Tuning a minibinder against a DUF427 protein

A surface rich in tyrosine, proline and tryptophan poses a double problem. Its rings offer packing, but a binder that covers them must also accommodate their hydroxyl and indole NH groups, along with the charged residues nearby. This site on a bacterial DUF427 domain-containing protein is such a surface, and the binder is a helical protein of 93 residues. All structures and outcomes here come from computation, not measurement.

Target sequence: MNRKIGEARHVGPDMTSRPVLEPTAEHPITVTPTGRHVTVRVNGTVIAETDDALTLKEASYPPVQYIPLADVDGSVLRRSDTTTYCPYKGEANYYSLEFGSGSEGAALDDAIWTYEQPYPAVADIAGRVAFYPDKAEITVA

Starting binder: QKSKFFKNFSEKEEQLVNYYFDYFFEKISKKDSKKAKEFEKEFDDLVEKEDAKGLMRLLKNMIDFLKENGVISPMILYNSGLSALEDLEKELQ

In silico complex, binder last:
Amino acid sequence: MNRKIGEARHVGPDMTSRPVLEPTAEHPITVTPTGRHVTVRVNGTVIAETDDALTLKEASYPPVQYIPLADVDGSVLRRSDTTTYCPYKGEANYYSLEFGSGSEGAALDDAIWTYEQPYPAVADIAGRVAFYPDKAEITVA
Amino acid sequence: QKSKFFKNFSEKEEQLVNYYFDYFFEKISKKDSKKAKEFEKEFDDLVEKEDAKGLMRLLKNMIDFLKENGVISPMILYNSGLSALEDLEKELQ
């Protein structure tokens, strides 16, 4: 960090100060066609279904299915203000899932993430979303 | 460009530590401003001492605070650079 001790802390990331990392042999990232049918369910209800998913494998982490946004049921999506940042993949944006009516409906906050402007190493995931497995059941057939 | 923290940190490693400290600090401040100030004082002290291992322990403690208080889920951490911090921690051993 080029910031000196005692400088005021910033709110939100500065694009010019954010670390950018490239995948390496010690932190590999691959993005390949899943080649299988992928279905996403919440409480038994299918909310996404596709033959065009991509599998992202990063280091030793579990594989992640990236599903075209167009294949997700848009009626249950709500854009979130949540963001996170990965130095390998870029800034992630989030959707929440909302079912049913208004204040009595079920909601799953930040259940879905996407990289709207992914870094070059993972460019192919643009336009796609991924689901947290503790909030949705993901089946790869 | 060489690190201003420690001569053994690269500029990118310094950026990584500063970025994630600021990121966690912001989230902790919204939850508990007193605790955030305690973490900030500890960060500044560790930088003055050039204690790289202490800085990594501090970042882990901040993550633990956020998880224990329901501010971040363990799964969201995969999109929040946890893997990069784990790589840096391994390099310091």

At the start, binder helix 1 lays Q15, L16 and Y19 against target P19, while its D22 pairs with target R3 and R9. Helix 4 places N79 among target Y94, W113, Y115 and Y132, and helix 5 hydrogen-bonds to target H27, E58, Y61 and Y88. Each candidate is built from the best design so far and compared with it. Mutations always refer to the binder.

With L16K+Y19F+I76T in place, the first candidate is predicted to bind far worse. Originally, binder L16 rests on target P19, binder Y19 on target R18, P19 and Y85, and binder I76 on target T84 and Y94. The candidate has no reliable bound structure. Making two greasy contacts polar may be responsible, but the three effects cannot be separated.

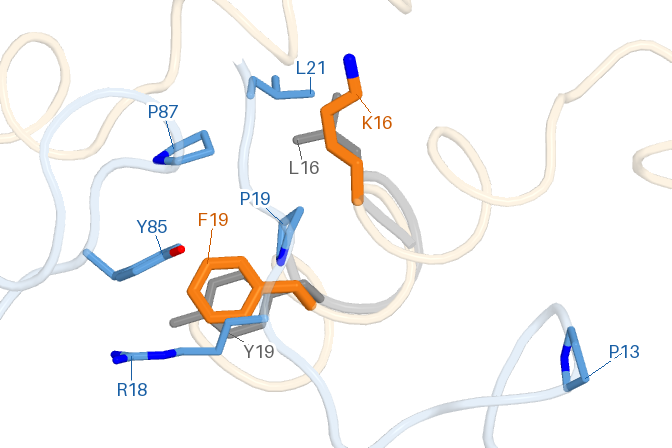
Y19F and L16K near target R18, P19 and Y85, with old side chains gray, new ones orange and target residues blue. Here and below, any dashes link polar atoms that lie close in one sampled model; a bond that most other predictions lack is treated as absent in the text.

In this model, Q15R+L16F+A84I appears to leave the binder much worse at binding. Binder Q15 and L16 normally share target P19, while A84 in helix 5 grazes target L21, P87 and Y88. All three replacements are larger, so crowding is plausible, although the candidate cannot be placed confidently enough to tell.

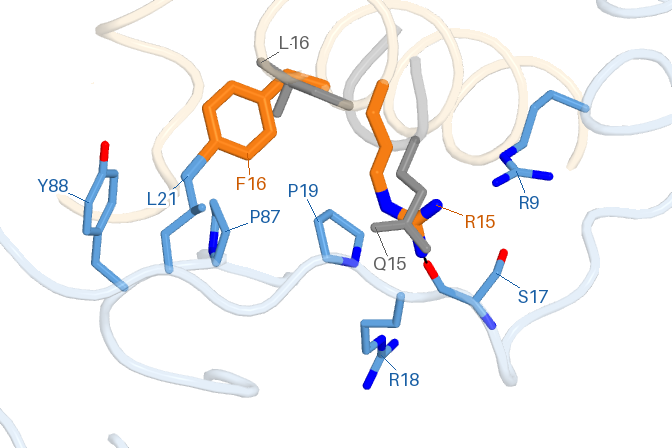
Q15R and L16F near target R18, P19 and L21.

When you put E48R into the binder, predicted affinity holds about level. Neither side chain at this helix 2 position keeps a contact with the target, which probably explains why reversing the charge matters so little. The mutation is not kept.

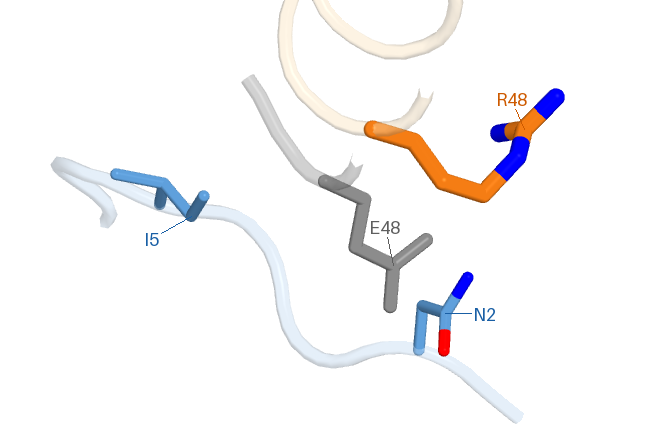
E48R near target N2 and I5.

For this binder, D22P+S83F+A84T greatly hinders modelled binding, and no dependable pose emerges. The mutations remove the carboxylate that pairs with target R3 and R9 and the hydroxyl that bonds to target E58, while enlarging binder A84. Proline may also disrupt helix 1. Any of these could contribute.

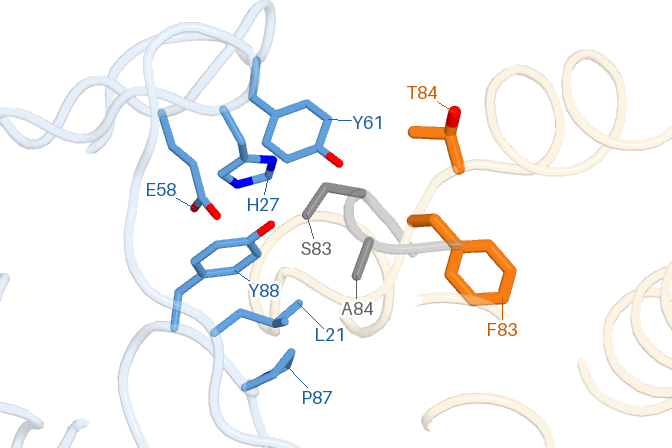
S83F and A84T near target E58, Y61, P87 and Y88.

Per the model, M75L probably leaves affinity about where it was. The methionine in helix 4 lies against target Y132 and D134, and leucine keeps both contacts while adding target P133. A similar hydrophobic side chain seems to serve equally well, so the starting design stays.

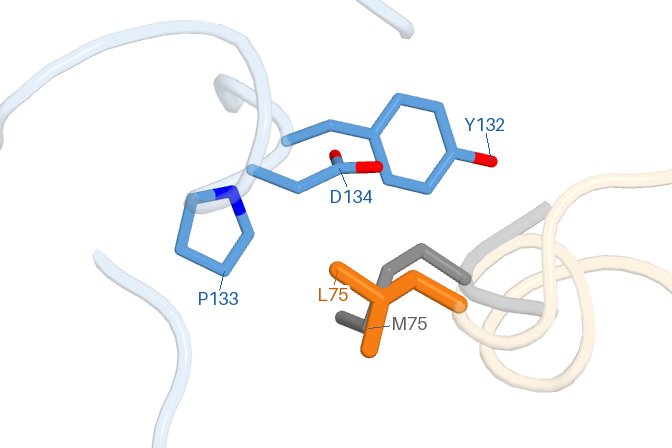
M75L beside target Y132, P133 and D134.

Compared with the best design so far, the binder carrying E40I+N79H+D87P shows a loss of predicted affinity. Binder I40 gains packing on target R9 and H10, and binder H79 still bonds to the tyrosine cluster. However, proline in helix 5 gives up the aspartate's bonds to target H27 and Y88, and binder K12 and Y20 lose their bonds to the target backbone. The new contacts apparently fail to repay those losses.

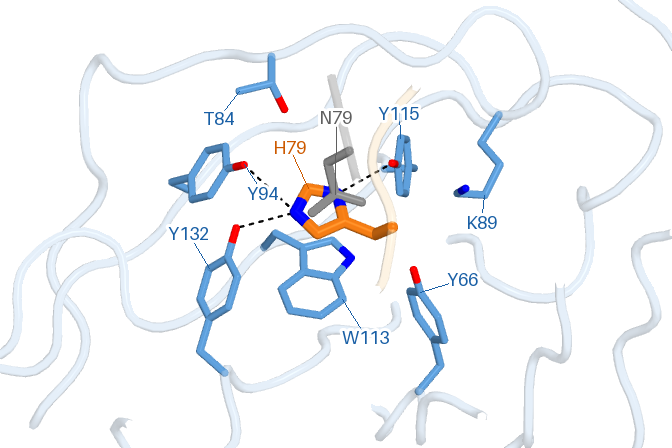
N79H among target K89, Y94, W113, Y115 and Y132.

With N79Q alone, the binder is expected to bind worse. The asparagine hydrogen-bonds to target T84, Y94, W113, Y115 and Y132. Glutamine keeps only the bond to target Y115 and packing on W113, and the binder shifts. Both residues carry an amide, so the extra methylene probably puts that group out of position.

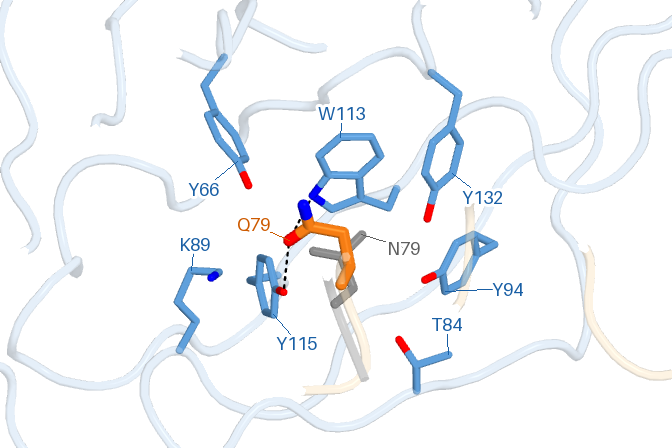
N79Q among target T84, Y94, W113, Y115 and Y132.

In this model, I76V appears to make the binder better at binding. The smaller side chain in helix 4 only brushes target T84 and Y94, and binder Y19 loses its packing on target R18. In exchange, binder Q15 bonds to the backbone of target R18, binder M75 reaches target W113, and binder Y78 bonds to target E58. Trimming one carbon may let the interface settle differently. This candidate becomes the best design so far.

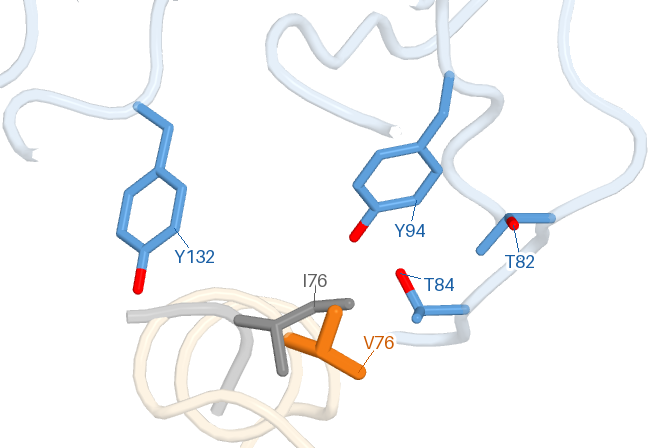
I76V beside target T84 and Y94.

Put N79V into this new design, and computed affinity falls sharply. Binder N79 now bonds to target Y94 and rests on W113. Valine keeps the packing and makes a backbone hydrogen bond with target Y115, but its side chain offers Y94 no polar partner. Despite new packing by binder L77 and Y78, the bond from binder Y78 to target E58 disappears. Hydrophobic contact alone seems insufficient here.

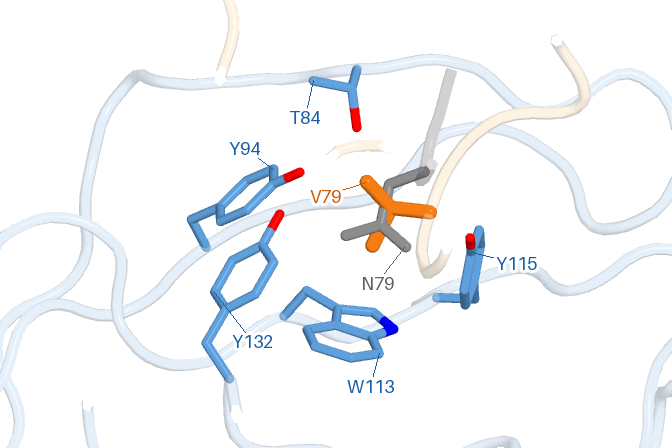
N79V near target Y94, W113 and Y115.

For this binder, N79D strongly hinders predicted binding. Aspartate bonds to target W113, Y115 and Y132 in place of Y94. The binder shifts, picking up other contacts but losing all three gained with I76V. Aspartate has nearly the shape of asparagine, which suggests that its charge or its lack of a side-chain hydrogen-bond donor is the trouble.

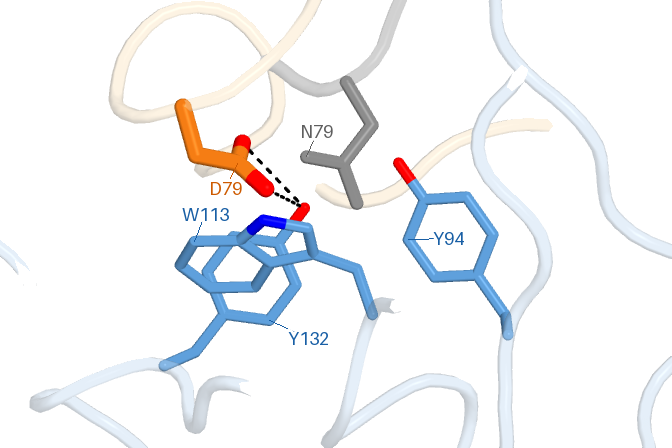
N79D near target Y94, W113 and Y132, with the old binder laid onto the new pose.

Per the model, F6D+E40K+F43A probably does little to affinity. Binder position 6, in a loop, has no lasting target contact before or after. In helix 2, E40 had a salt bridge with target R9 and F43 lightly touched it, and neither replacement makes contact. These interactions appear dispensable in this combination, but the mutations are not carried forward.

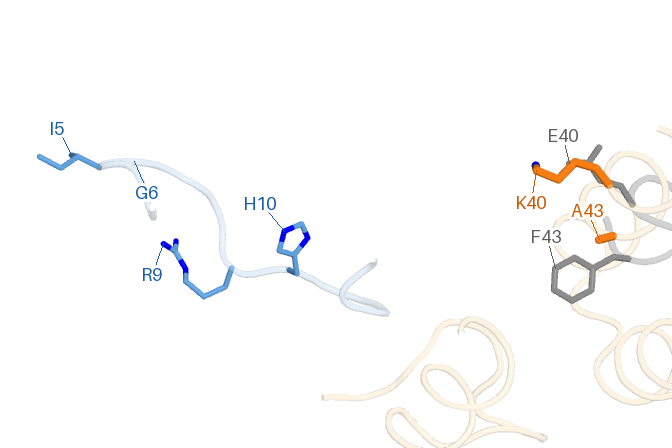
E40K and F43A near target I5, R9 and H10.

Against the best design so far, the binder carrying K67L shows a gain in predicted affinity. Neither lysine nor leucine at this helix 3 position holds a contact with the target, although binder Y19 regains its packing on target R18. Direct contacts do not explain the gain, which might arise within the binder's own fold. K67L is kept alongside I76V.

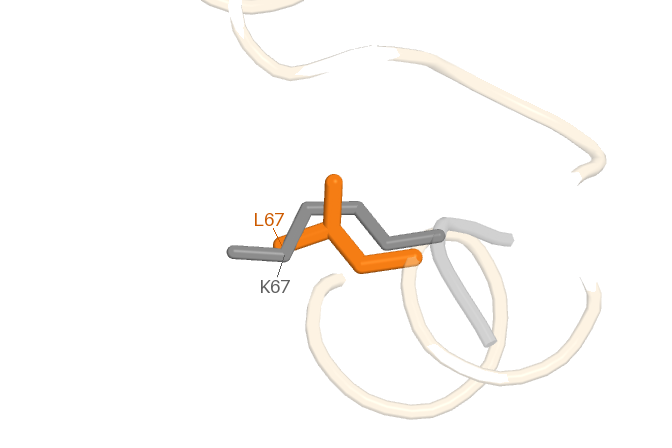
K67L, with no target residue close enough to draw.

With E48G+L82I+S83P in place, the binder is predicted to bind far worse. Binder position 48 still makes no steady contact, and position 82 loses a glancing one with target Y61. Proline at 83 still meets target Y61 but lacks serine's bond to target E58, which also loses its bond from binder Y78. New hydrogen bonds elsewhere do not compensate. Glycine and proline may additionally weaken their helices.

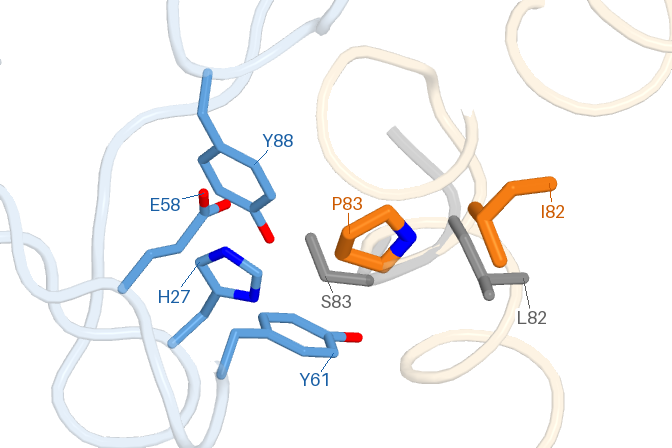
S83P and L82I near target H27, E58, Y61 and Y88.

In this model, N79E appears to leave the binder much poorer at binding. Glutamate stays against target W113, forms a salt bridge with target K89 and bonds to target W113 and Y115. Yet the bond to target Y94 goes, as does that between binder Y78 and target E58. Fitting a longer, charged side chain among these rings may cost more than the salt bridge returns.

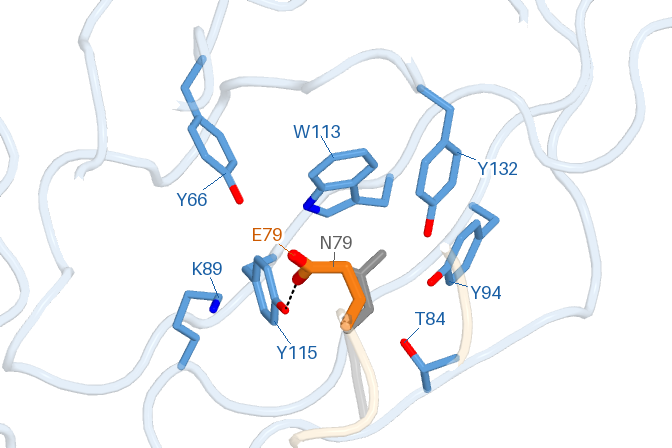
N79E among target K89, Y94, W113 and Y115.

When you put N18D+V76I+L82N into the binder, predicted affinity rises. In helix 1, N18 bonded to the backbone of target K4 and touched target I5 and A8, whereas aspartate forms salt bridges with target R3 and R9. The restored binder I76 again sits against target T84 and Y94, and position 82 gives up its faint contact with target Y61. Charge pairing is an attractive explanation, but no candidate isolates it. All three mutations are kept.

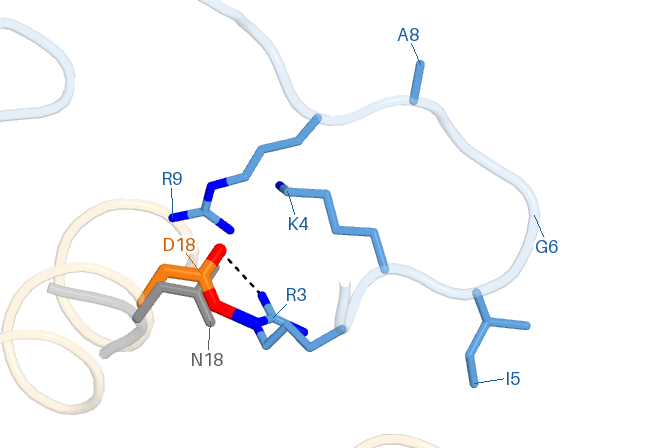
N18D near target R3, K4, I5 and R9.

For this binder, Y78L severely hinders modelled binding. The tyrosine in helix 4 both leans on target Y61 and hydrogen-bonds to target E58. Leucine does neither and only skims target Y132. The binder shifts, gaining hydrogen bonds from helix 1 while its M75 leaves target W113. The ring and its hydroxyl together probably help hold the binder's orientation.

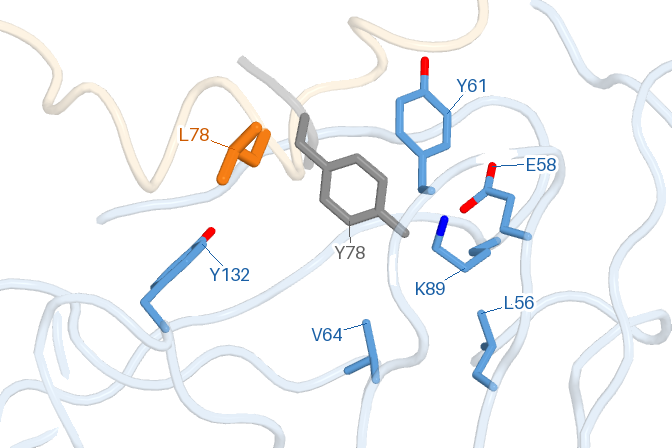
Y78L near target E58, Y61 and Y132.

The best design overall is therefore the one produced by N18D+V76I+L82N. Because position 76 returns to isoleucine, it differs from the start by N18D+K67L+L82N. It is predicted to bind far better than the start, and its interface is modelled with confidence.

Final binder: QKSKFFKNFSEKEEQLVDYYFDYFFEKISKKDSKKAKEFEKEFDDLVEKEDAKGLMRLLKNMIDFLLENGVISPMILYNSGNSALEDLEKELQ

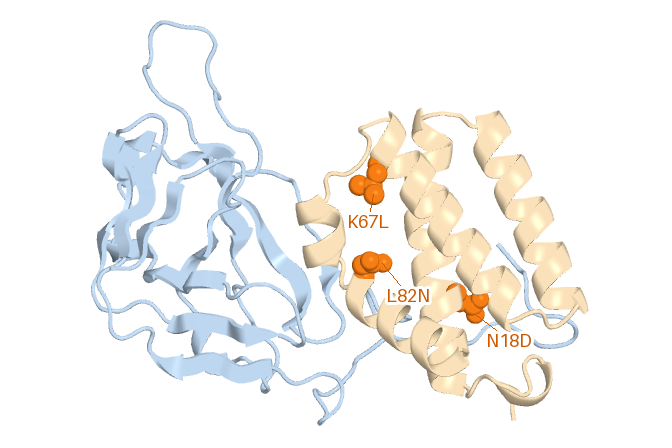
The final complex, with the target pale blue, the binder pale orange and the side chains from N18D, K67L and L82N as orange spheres.

The predictions favor a binder that combines ring packing with precisely placed polar groups. Binder position 79 prefers the short, neutral amide of asparagine beside target Y94 and W113, with glutamine, valine, aspartate and glutamate each faring worse. Binder Y78 and S83 supply hydroxyls to target E58 while lying against target Y61, and every candidate that loses the Y78 bond is predicted to bind far worse. Nearby, binder position 75 accepts methionine or leucine, and both valine and isoleucine at 76 appear in improved designs.

The favored design also keeps binder Q15, L16 and Y19 around target P19, binder D87 beside target H27 and Y88, and an acid at binder position 18 facing target R3 and R9, although the evidence for these comes from combined mutations. Away from the interface, the predictions favor leucine at binder position 67. They argue against prolines in the contacting helices, against polar or bulkier replacements in the packing around target P19, and against assuming that a new contact is worth the ones it displaces.